# Point mutations at the interface of a minibinder with Urinicoccus flavodoxin

The target is flavodoxin from Urinicoccus, a member of a family of small, flavin-carrying electron-transfer proteins. Its site for the binder combines loops rich in serine and glycine, several acidic side chains and a few exposed hydrophobic ones.

Target sequence: MKEILLAYFSRSGVTKKLSEDLAKVLDAEIYQVRPLKAYPLEEDECIQVAEREKAEEARPGLAGPLPEVRGLKKLVLGLPNWNDTCPRCLLSFLEALDLSGVEVYPFVTSEGSGPDGVNEDLQEQVKRTAKLHKAANGDQMSVEDLAAWVRGGKLD

Starting minibinder, 87 residues: SPYTPPLIAHLMRIRLRARLEALYASGADSPETLQRALEETEADMRAAYRANGITDEAQLEKDLYNLRRTFERFVAAGPGRLPSPGD

In silico complex, binder last:
């Protein structure tokens, strides 16, 4: 039985690195969310795919087995902010899990836009059965500050 | 300090965005001043590679290309939302 799971999506490795560092500090199990079809590494192509998926309200297929969440207390969620929304593969991941009674701690990387829009998408996916914390700005908080927040600190 | 190329590129995009937004907010957004902000950020990226001992020139050129594309998209769209192509 695990108490803390850190799940992340990362296209180019930015969120991955932060997630790995945070998981070590939290002693959390770590899980990489992988879409069945990878997003393009070429940035203009990825922007076009992301815009299409947002417009279509897509839920892309996922690779690999889902993590076991029975008995989980906390889900830490690492993601980039893609034009004020979650990457759609992350929404596919959340849609597939039963997070009843779980506290969800999202942290967001961005190109300076911050976490705007992420909480609205996440709230829709976790409904009223999980406790969704306000998304943290992963570009402005140290790994130590993020860990303290997950352990019951306040987000400033 | 072990910053990796993806993290350096990410930080440089944040810096570029901040520089461009400041120029637009102050009305100092001529083509020349916008281009200078890009060039300063390119120099910062090169300096960050050196400071972190990263010698992968092919990766540096790729990151500089993507930084210039980010600049072009920002200027085309104007201040405000910039799509996140980095991660």

Helix 1 of the binder lies across target Val14, Glu111 and Asp139, helix 3 faces target Glu43 and Asp44, and the C-terminal loop reaches the target segment from Ser10 to Thr15. Each mutant is made from, and compared with, the best design so far, termed the incumbent. All structures and outcomes here are computed predictions, plausible but untested by experiment.

## D87V

D87V appears to impair predicted binding severely. In the incumbent, the terminal Asp87 hydrogen-bonds to target Ser10, Ser12 and Thr15 and to the target backbone from Arg11 to Thr15, a cradle well suited to an anion. The valine side chain cannot accept hydrogen bonds, which may explain why the mutant cannot be placed reliably on the target.

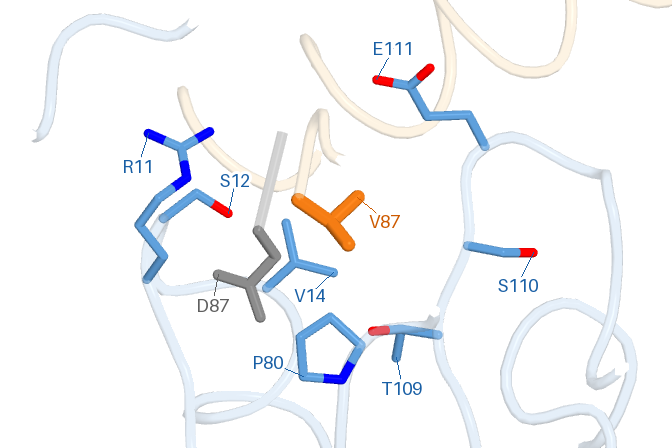
D87V near target Arg11, Ser12 and Val14, with the old side chain in gray, the new in orange and target residues in blue. The close-ups each come from a single predicted structure, whose polar contacts are dashed; a bond that most other predictions lack is treated as absent in the text.

## L82K

For the L82K mutant, modelled binding is on par with the incumbent's. Leu82, in the binder's terminal loop, only grazes target Glu111. Lysine rests against target Ser113 instead, while binder Arg81 loses its packing and salt bridge with target Asp84. Gain and loss may offset each other, and the mutation is not kept.

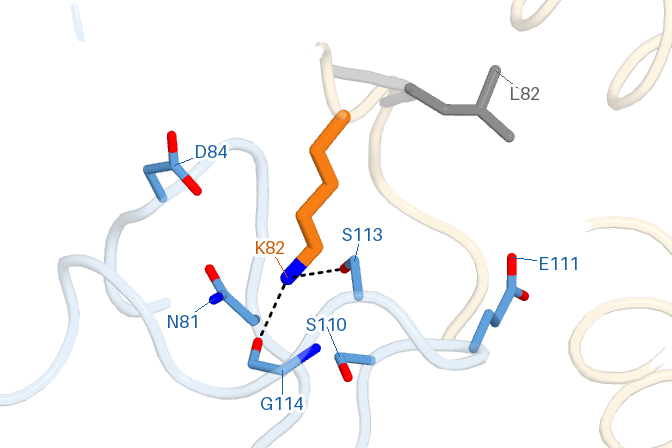
L82K with target Asp84, Glu111 and Ser113.

## R73Q

As for R73Q, the binder is predicted to hold the target more loosely. From helix 3, Arg73 forms salt bridges with target Glu43 and Asp44 and leans on target Ile47. The shorter, neutral glutamine makes no lasting contact, suggesting that this acidic patch calls for reach and positive charge.

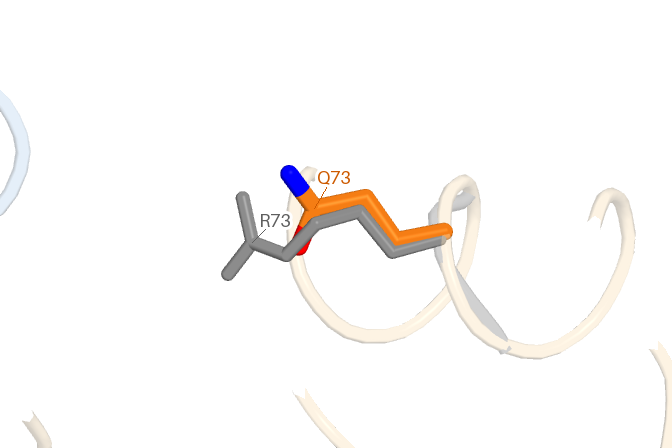
R73Q, with the old binder laid onto the new pose and no target residue near enough to draw.

## H10R

H10R appears to weaken computed binding greatly. His10, on binder helix 1, sits against target Val14 and hydrogen-bonds to target Asp139. Although arginine could in principle pair with that aspartate, no dependable complex emerges. The longer side chain may fit poorly where the compact ring lies.

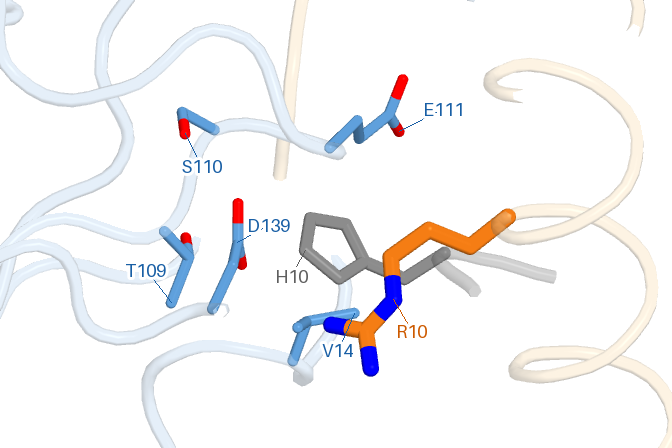
H10R with target Val14, Glu111 and Asp139.

## D87W

The D87W mutant has far weaker predicted binding than the incumbent. A bulky indole replaces the carboxylate held by target Ser10 to Thr15, and the binder's position becomes uncertain. As with valine, loss of the hydrogen-bond network is the likely cause, perhaps compounded here by size.

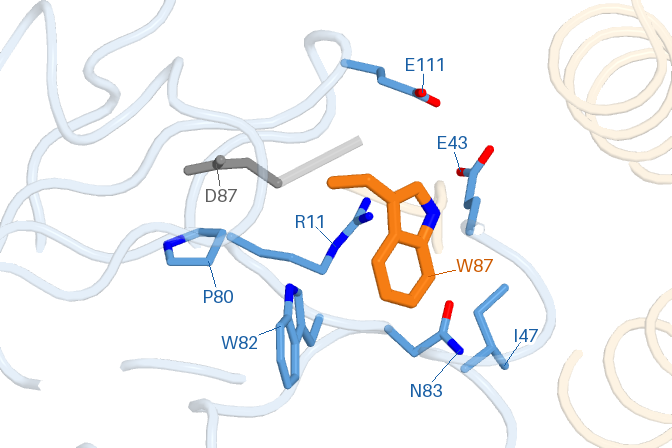
D87W with target Arg11, Pro80 and Trp82.

## R13Y

With R13Y, the binder is expected to bind much more loosely. Arg13 of helix 1 forms salt bridges with target Glu43 and Glu111, linking separate parts of the site. Tyrosine substitutes a rigid, neutral ring, and no trustworthy arrangement is found, plausibly because those acids lose a shared partner.

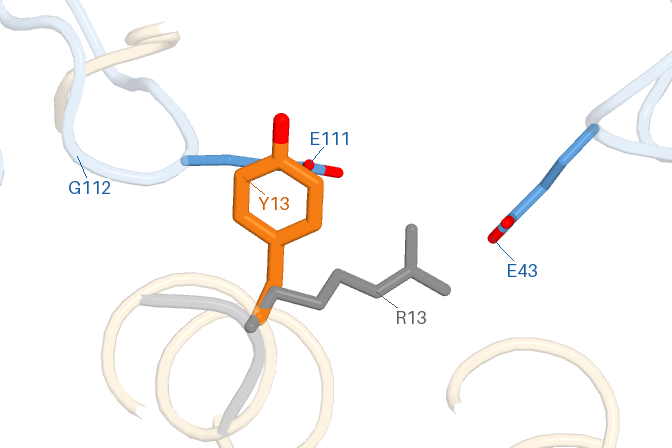
R13Y laid onto the earlier design's pose, with target Glu43, Glu111 and Gly112.

## R73M

R73M appears to reduce modelled binding sharply. Methionine resembles the aliphatic stem of binder Arg73 but cannot form its salt bridges with target Glu43 and Asp44, and the mutant has no well-defined placement. Both neutral replacements thus point to charge, although the contacts do not explain why methionine fares worse than glutamine.

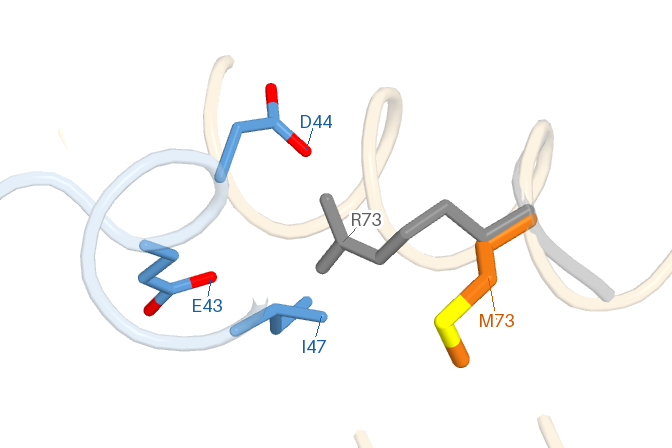
R73M laid onto the earlier design's pose, with target Glu43, Asp44 and Ile47.

## R13K

For the R13K mutant, predicted binding is stronger than the incumbent's. Lys13 retains the salt bridges to target Glu43 and Glu111 and the packing against Glu111. Conserved charge probably explains why lysine is tolerated where tyrosine is not, but the unchanged contacts leave the gain unexplained. This mutant becomes the incumbent.

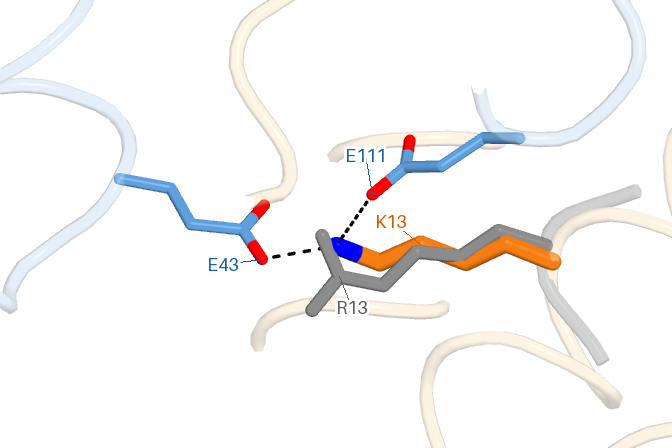
R13K with target Glu43 and Glu111.

## K62I

In the case of K62I, computed binding is much like the incumbent's. Lys62, on binder helix 3, pairs with target Glu42, whereas isoleucine has no persistent partner. This salt bridge seems dispensable, as solvent-exposed ion pairs often are. The incumbent stands.

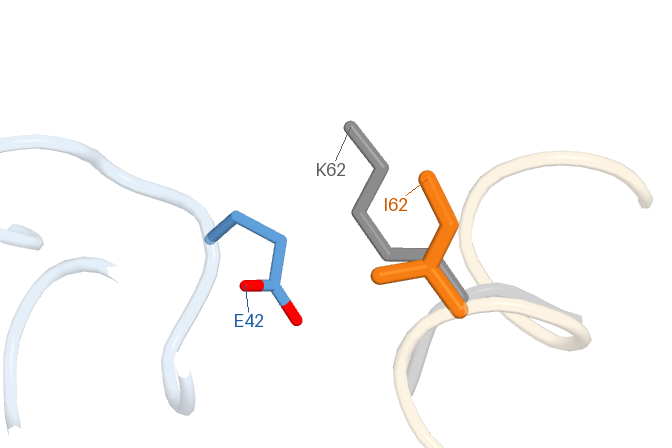
K62I with target Glu42.

## L7I

L7I appears to improve predicted binding. In the incumbent, Leu7 of helix 1 contacts target Val14; isoleucine keeps this contact and also meets target Lys17. Branching nearer the backbone may give a snugger hydrophobic fit, though leucine also touches Lys17 in the starting design. The mutation is carried forward.

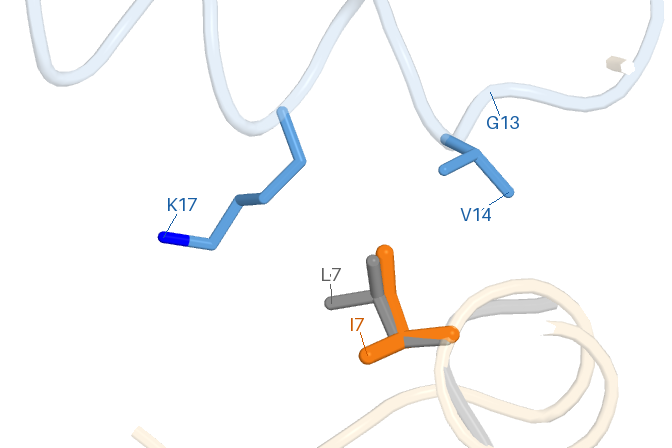
L7I with target Gly13, Val14 and Lys17.

## D87Q

The modelled binding of the D87Q mutant falls far below the incumbent's. Gln87 makes backbone-to-backbone hydrogen bonds with target Arg11 and Ser12 and lies against target Pro80, Thr109 and Glu111, but the bonds to the cradle's hydroxyls are gone. Binder Ser84 also loses its hydrogen bond to Glu111, and a new salt bridge from binder Arg81 to target Asp116 does not compensate. Polarity alone seems insufficient at position 87.

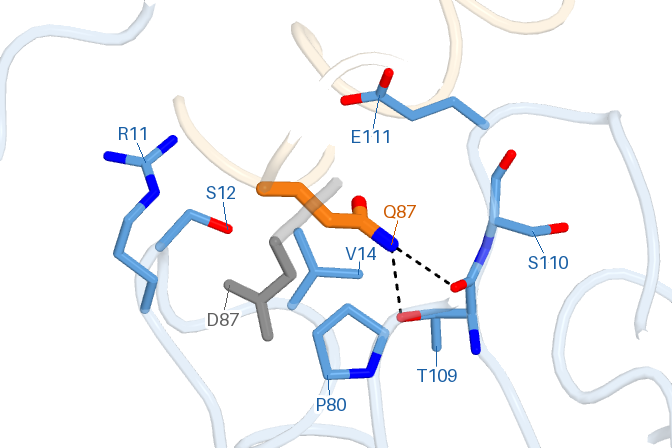
D87Q with target Arg11, Ser12, Pro80 and Thr109.

## S84D

With S84D, the binder is predicted to hold the target more tightly. Ser84, in the terminal loop, hydrogen-bonds to target Glu111 and, through its backbone, to target Asn83. Aspartate instead touches target Ile47. Nearby, binder Leu82 gains contact with target Asn83 and Asp84, and binder Pro83 with target Asn81, while binder Pro85 loses a backbone bond to target Trp82. The benefit may come from resettling of the loop, since the aspartate's own contact hardly explains it. The mutation joins the incumbent.

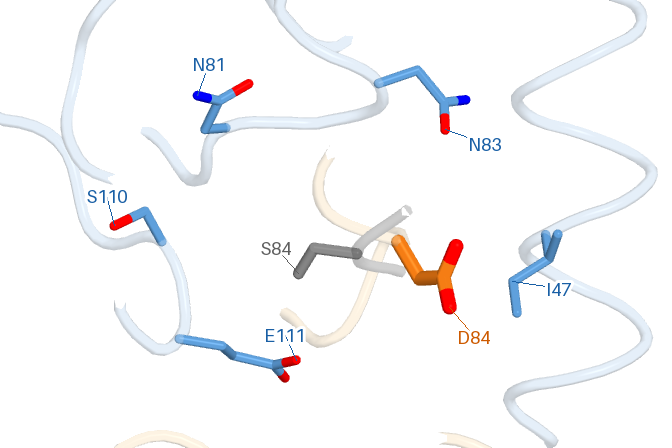
S84D with target Ile47, Asn81, Asn83 and Glu111.

## P85F

P85F appears to strengthen computed binding. Binder Pro85 rests on a hydrophobic patch formed by target Ile47, Ala50 and Trp82. Phenylalanine keeps these partners, reaches target Cys46 and adds a backbone hydrogen bond to target Glu111. The larger ring probably covers the patch more fully. The recently gained contacts of binder Leu82 and Pro83 disappear, while binder Arg73 and Arg81 regain salt bridges with target Glu43 and Asp84, respectively. This mutant is the new incumbent.

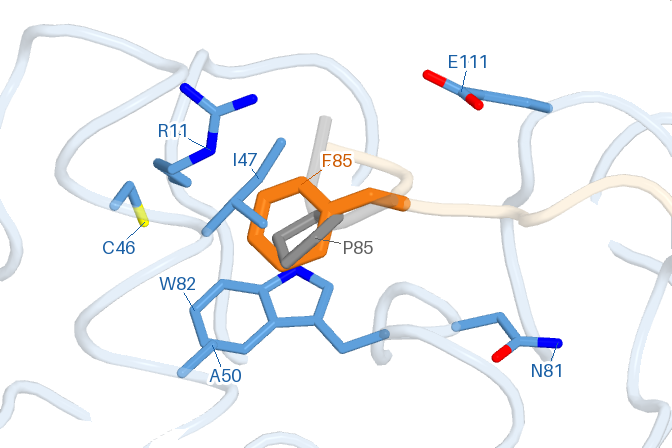
P85F with target Cys46, Ile47, Ala50 and Trp82.

## D84N

For the D84N mutant, expected binding is weaker than the incumbent's. With Phe85 present, binder Asp84 hydrogen-bonds to the backbone of target Glu111, Gly112 and Ser113, despite the like charge of Glu111. Asparagine keeps hydrogen bonds to target Asn83 and Ser113 but loses that backbone network, and binder Arg81 loses its salt bridge. Because the two side chains are similar in shape, the carboxylate itself seems to matter.

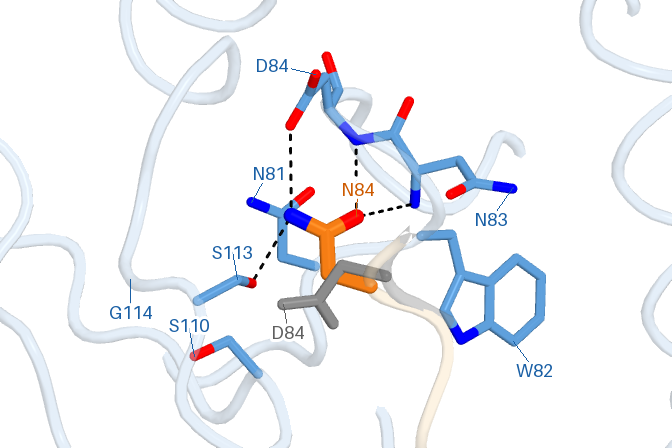
D84N with target Asn83, Ser110 and Ser113.

## D87T

As for D87T, the predicted hold on the target is looser. Thr87 still hydrogen-bonds to target Ser12 and, through its backbone, to target Ser10, Arg11 and Ser12, but the network no longer extends to Thr15. A small hydroxyl side chain may partly satisfy the cradle, which would explain a milder loss than with valine, tryptophan or glutamine, although those arise from earlier incumbents.

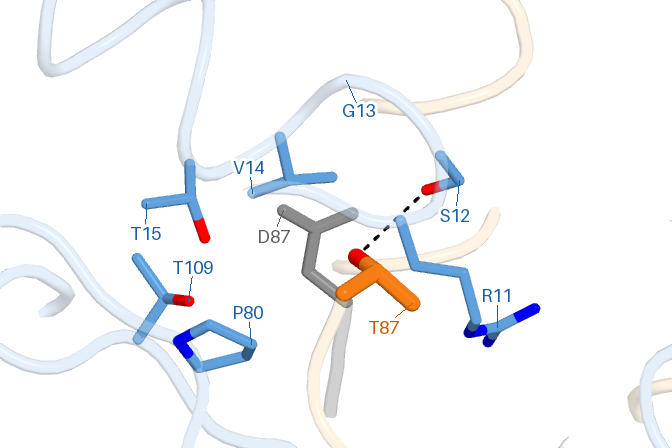
D87T with target Arg11, Ser12, Val14 and Thr15.

## R17Q

R17Q appears to impair modelled binding. Arg17, on binder helix 1, lies along target Gly112 and Ser113, whereas glutamine only brushes target Glu111 and Gly112. No salt bridge is lost, so the arginine's value may lie in its length, which lets it cover this loop.

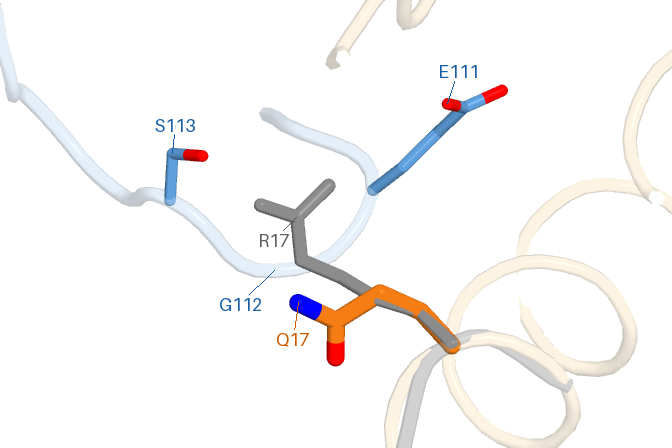
R17Q with target Glu111, Gly112 and Ser113.

## K13F

The K13F mutant has weaker predicted binding than the incumbent. Phenylalanine still contacts target Glu111 but forfeits the salt bridges to it and to target Glu43. On binder helix 3, Tyr65 and Arg69 lose contacts with target Asp44, and Asn66 with Glu43. As with tyrosine, an aromatic ring seems a poor substitute for charge here.

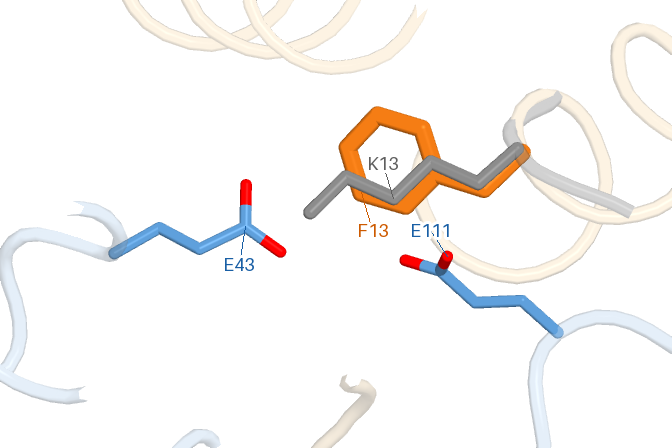
K13F with target Glu43 and Glu111.

## G86R

With G86R, the binder is computed to bind far more loosely. Binder Gly86 makes a backbone hydrogen bond with target Asn81. Arginine keeps it and adds contacts with target Val14, Trp82, Thr109 and Ser110. However, binder His10 loses its contact with Ser110, binder Asp87 its backbone bond to Trp82, and binder Arg81 its salt bridge. A large side chain may crowd its neighbours or strain a conformation that glycine adopts easily.

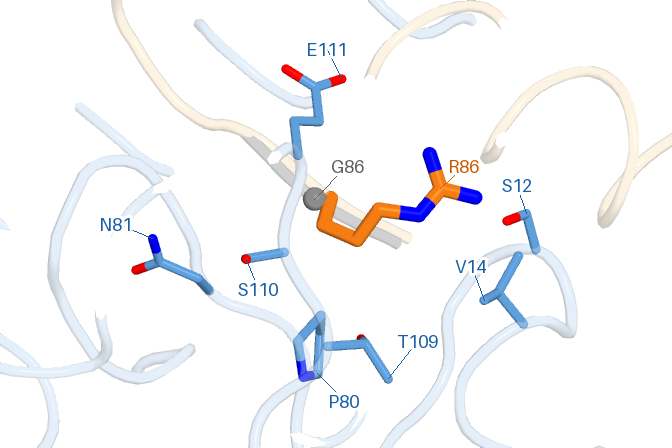
G86R with target Val14, Asn81, Thr109 and Ser110.

## The design combining L7I, R13K, S84D and P85F

The best design carries L7I, R13K, S84D and P85F. It is predicted to bind far better than the starting design, and its interface is modelled with confidence.

Final sequence: SPYTPPIIAHLMKIRLRARLEALYASGADSPETLQRALEETEADMRAAYRANGITDEAQLEKDLYNLRRTFERFVAAGPGRLPDFGD

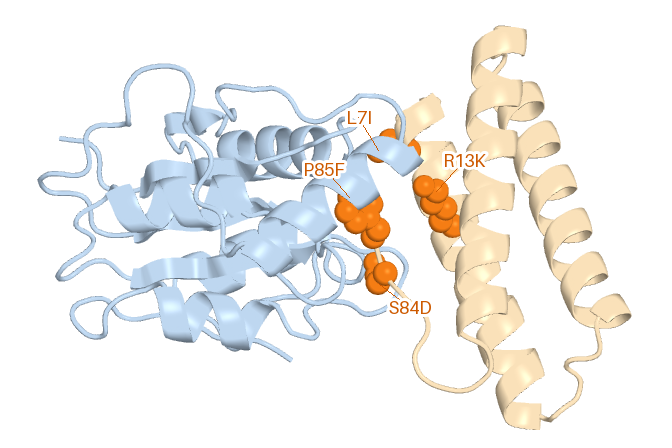
The final complex, with the target in pale blue, the binder in pale orange and side chains that differ from the start as orange spheres.

In the binder's terminal loop, the predictions favor aspartate at 87 for the cradle of target Ser10 to Thr15, and aspartate at 84 for the backbone of target Glu111 to Ser113. Between them, they favor phenylalanine at 85, on the hydrophobic patch around target Ile47 and Trp82, and glycine at 86.

On the binder's helices, they favor positive charge facing target Glu43, Asp44 and Glu111, supplied by lysine at 13 and arginine at 73. Isoleucine at 7 and histidine at 10 cover target Val14, and arginine at 17 reaches target Gly112 and Ser113. Binder positions 62 and 82 each tolerate the one replacement tried.

By the same predictions, the changes to avoid are neutralizing binder positions 13, 73, 84 or 87, shortening Arg17 to glutamine, and placing a long arginine at 10 or 86, even where it adds contacts of its own.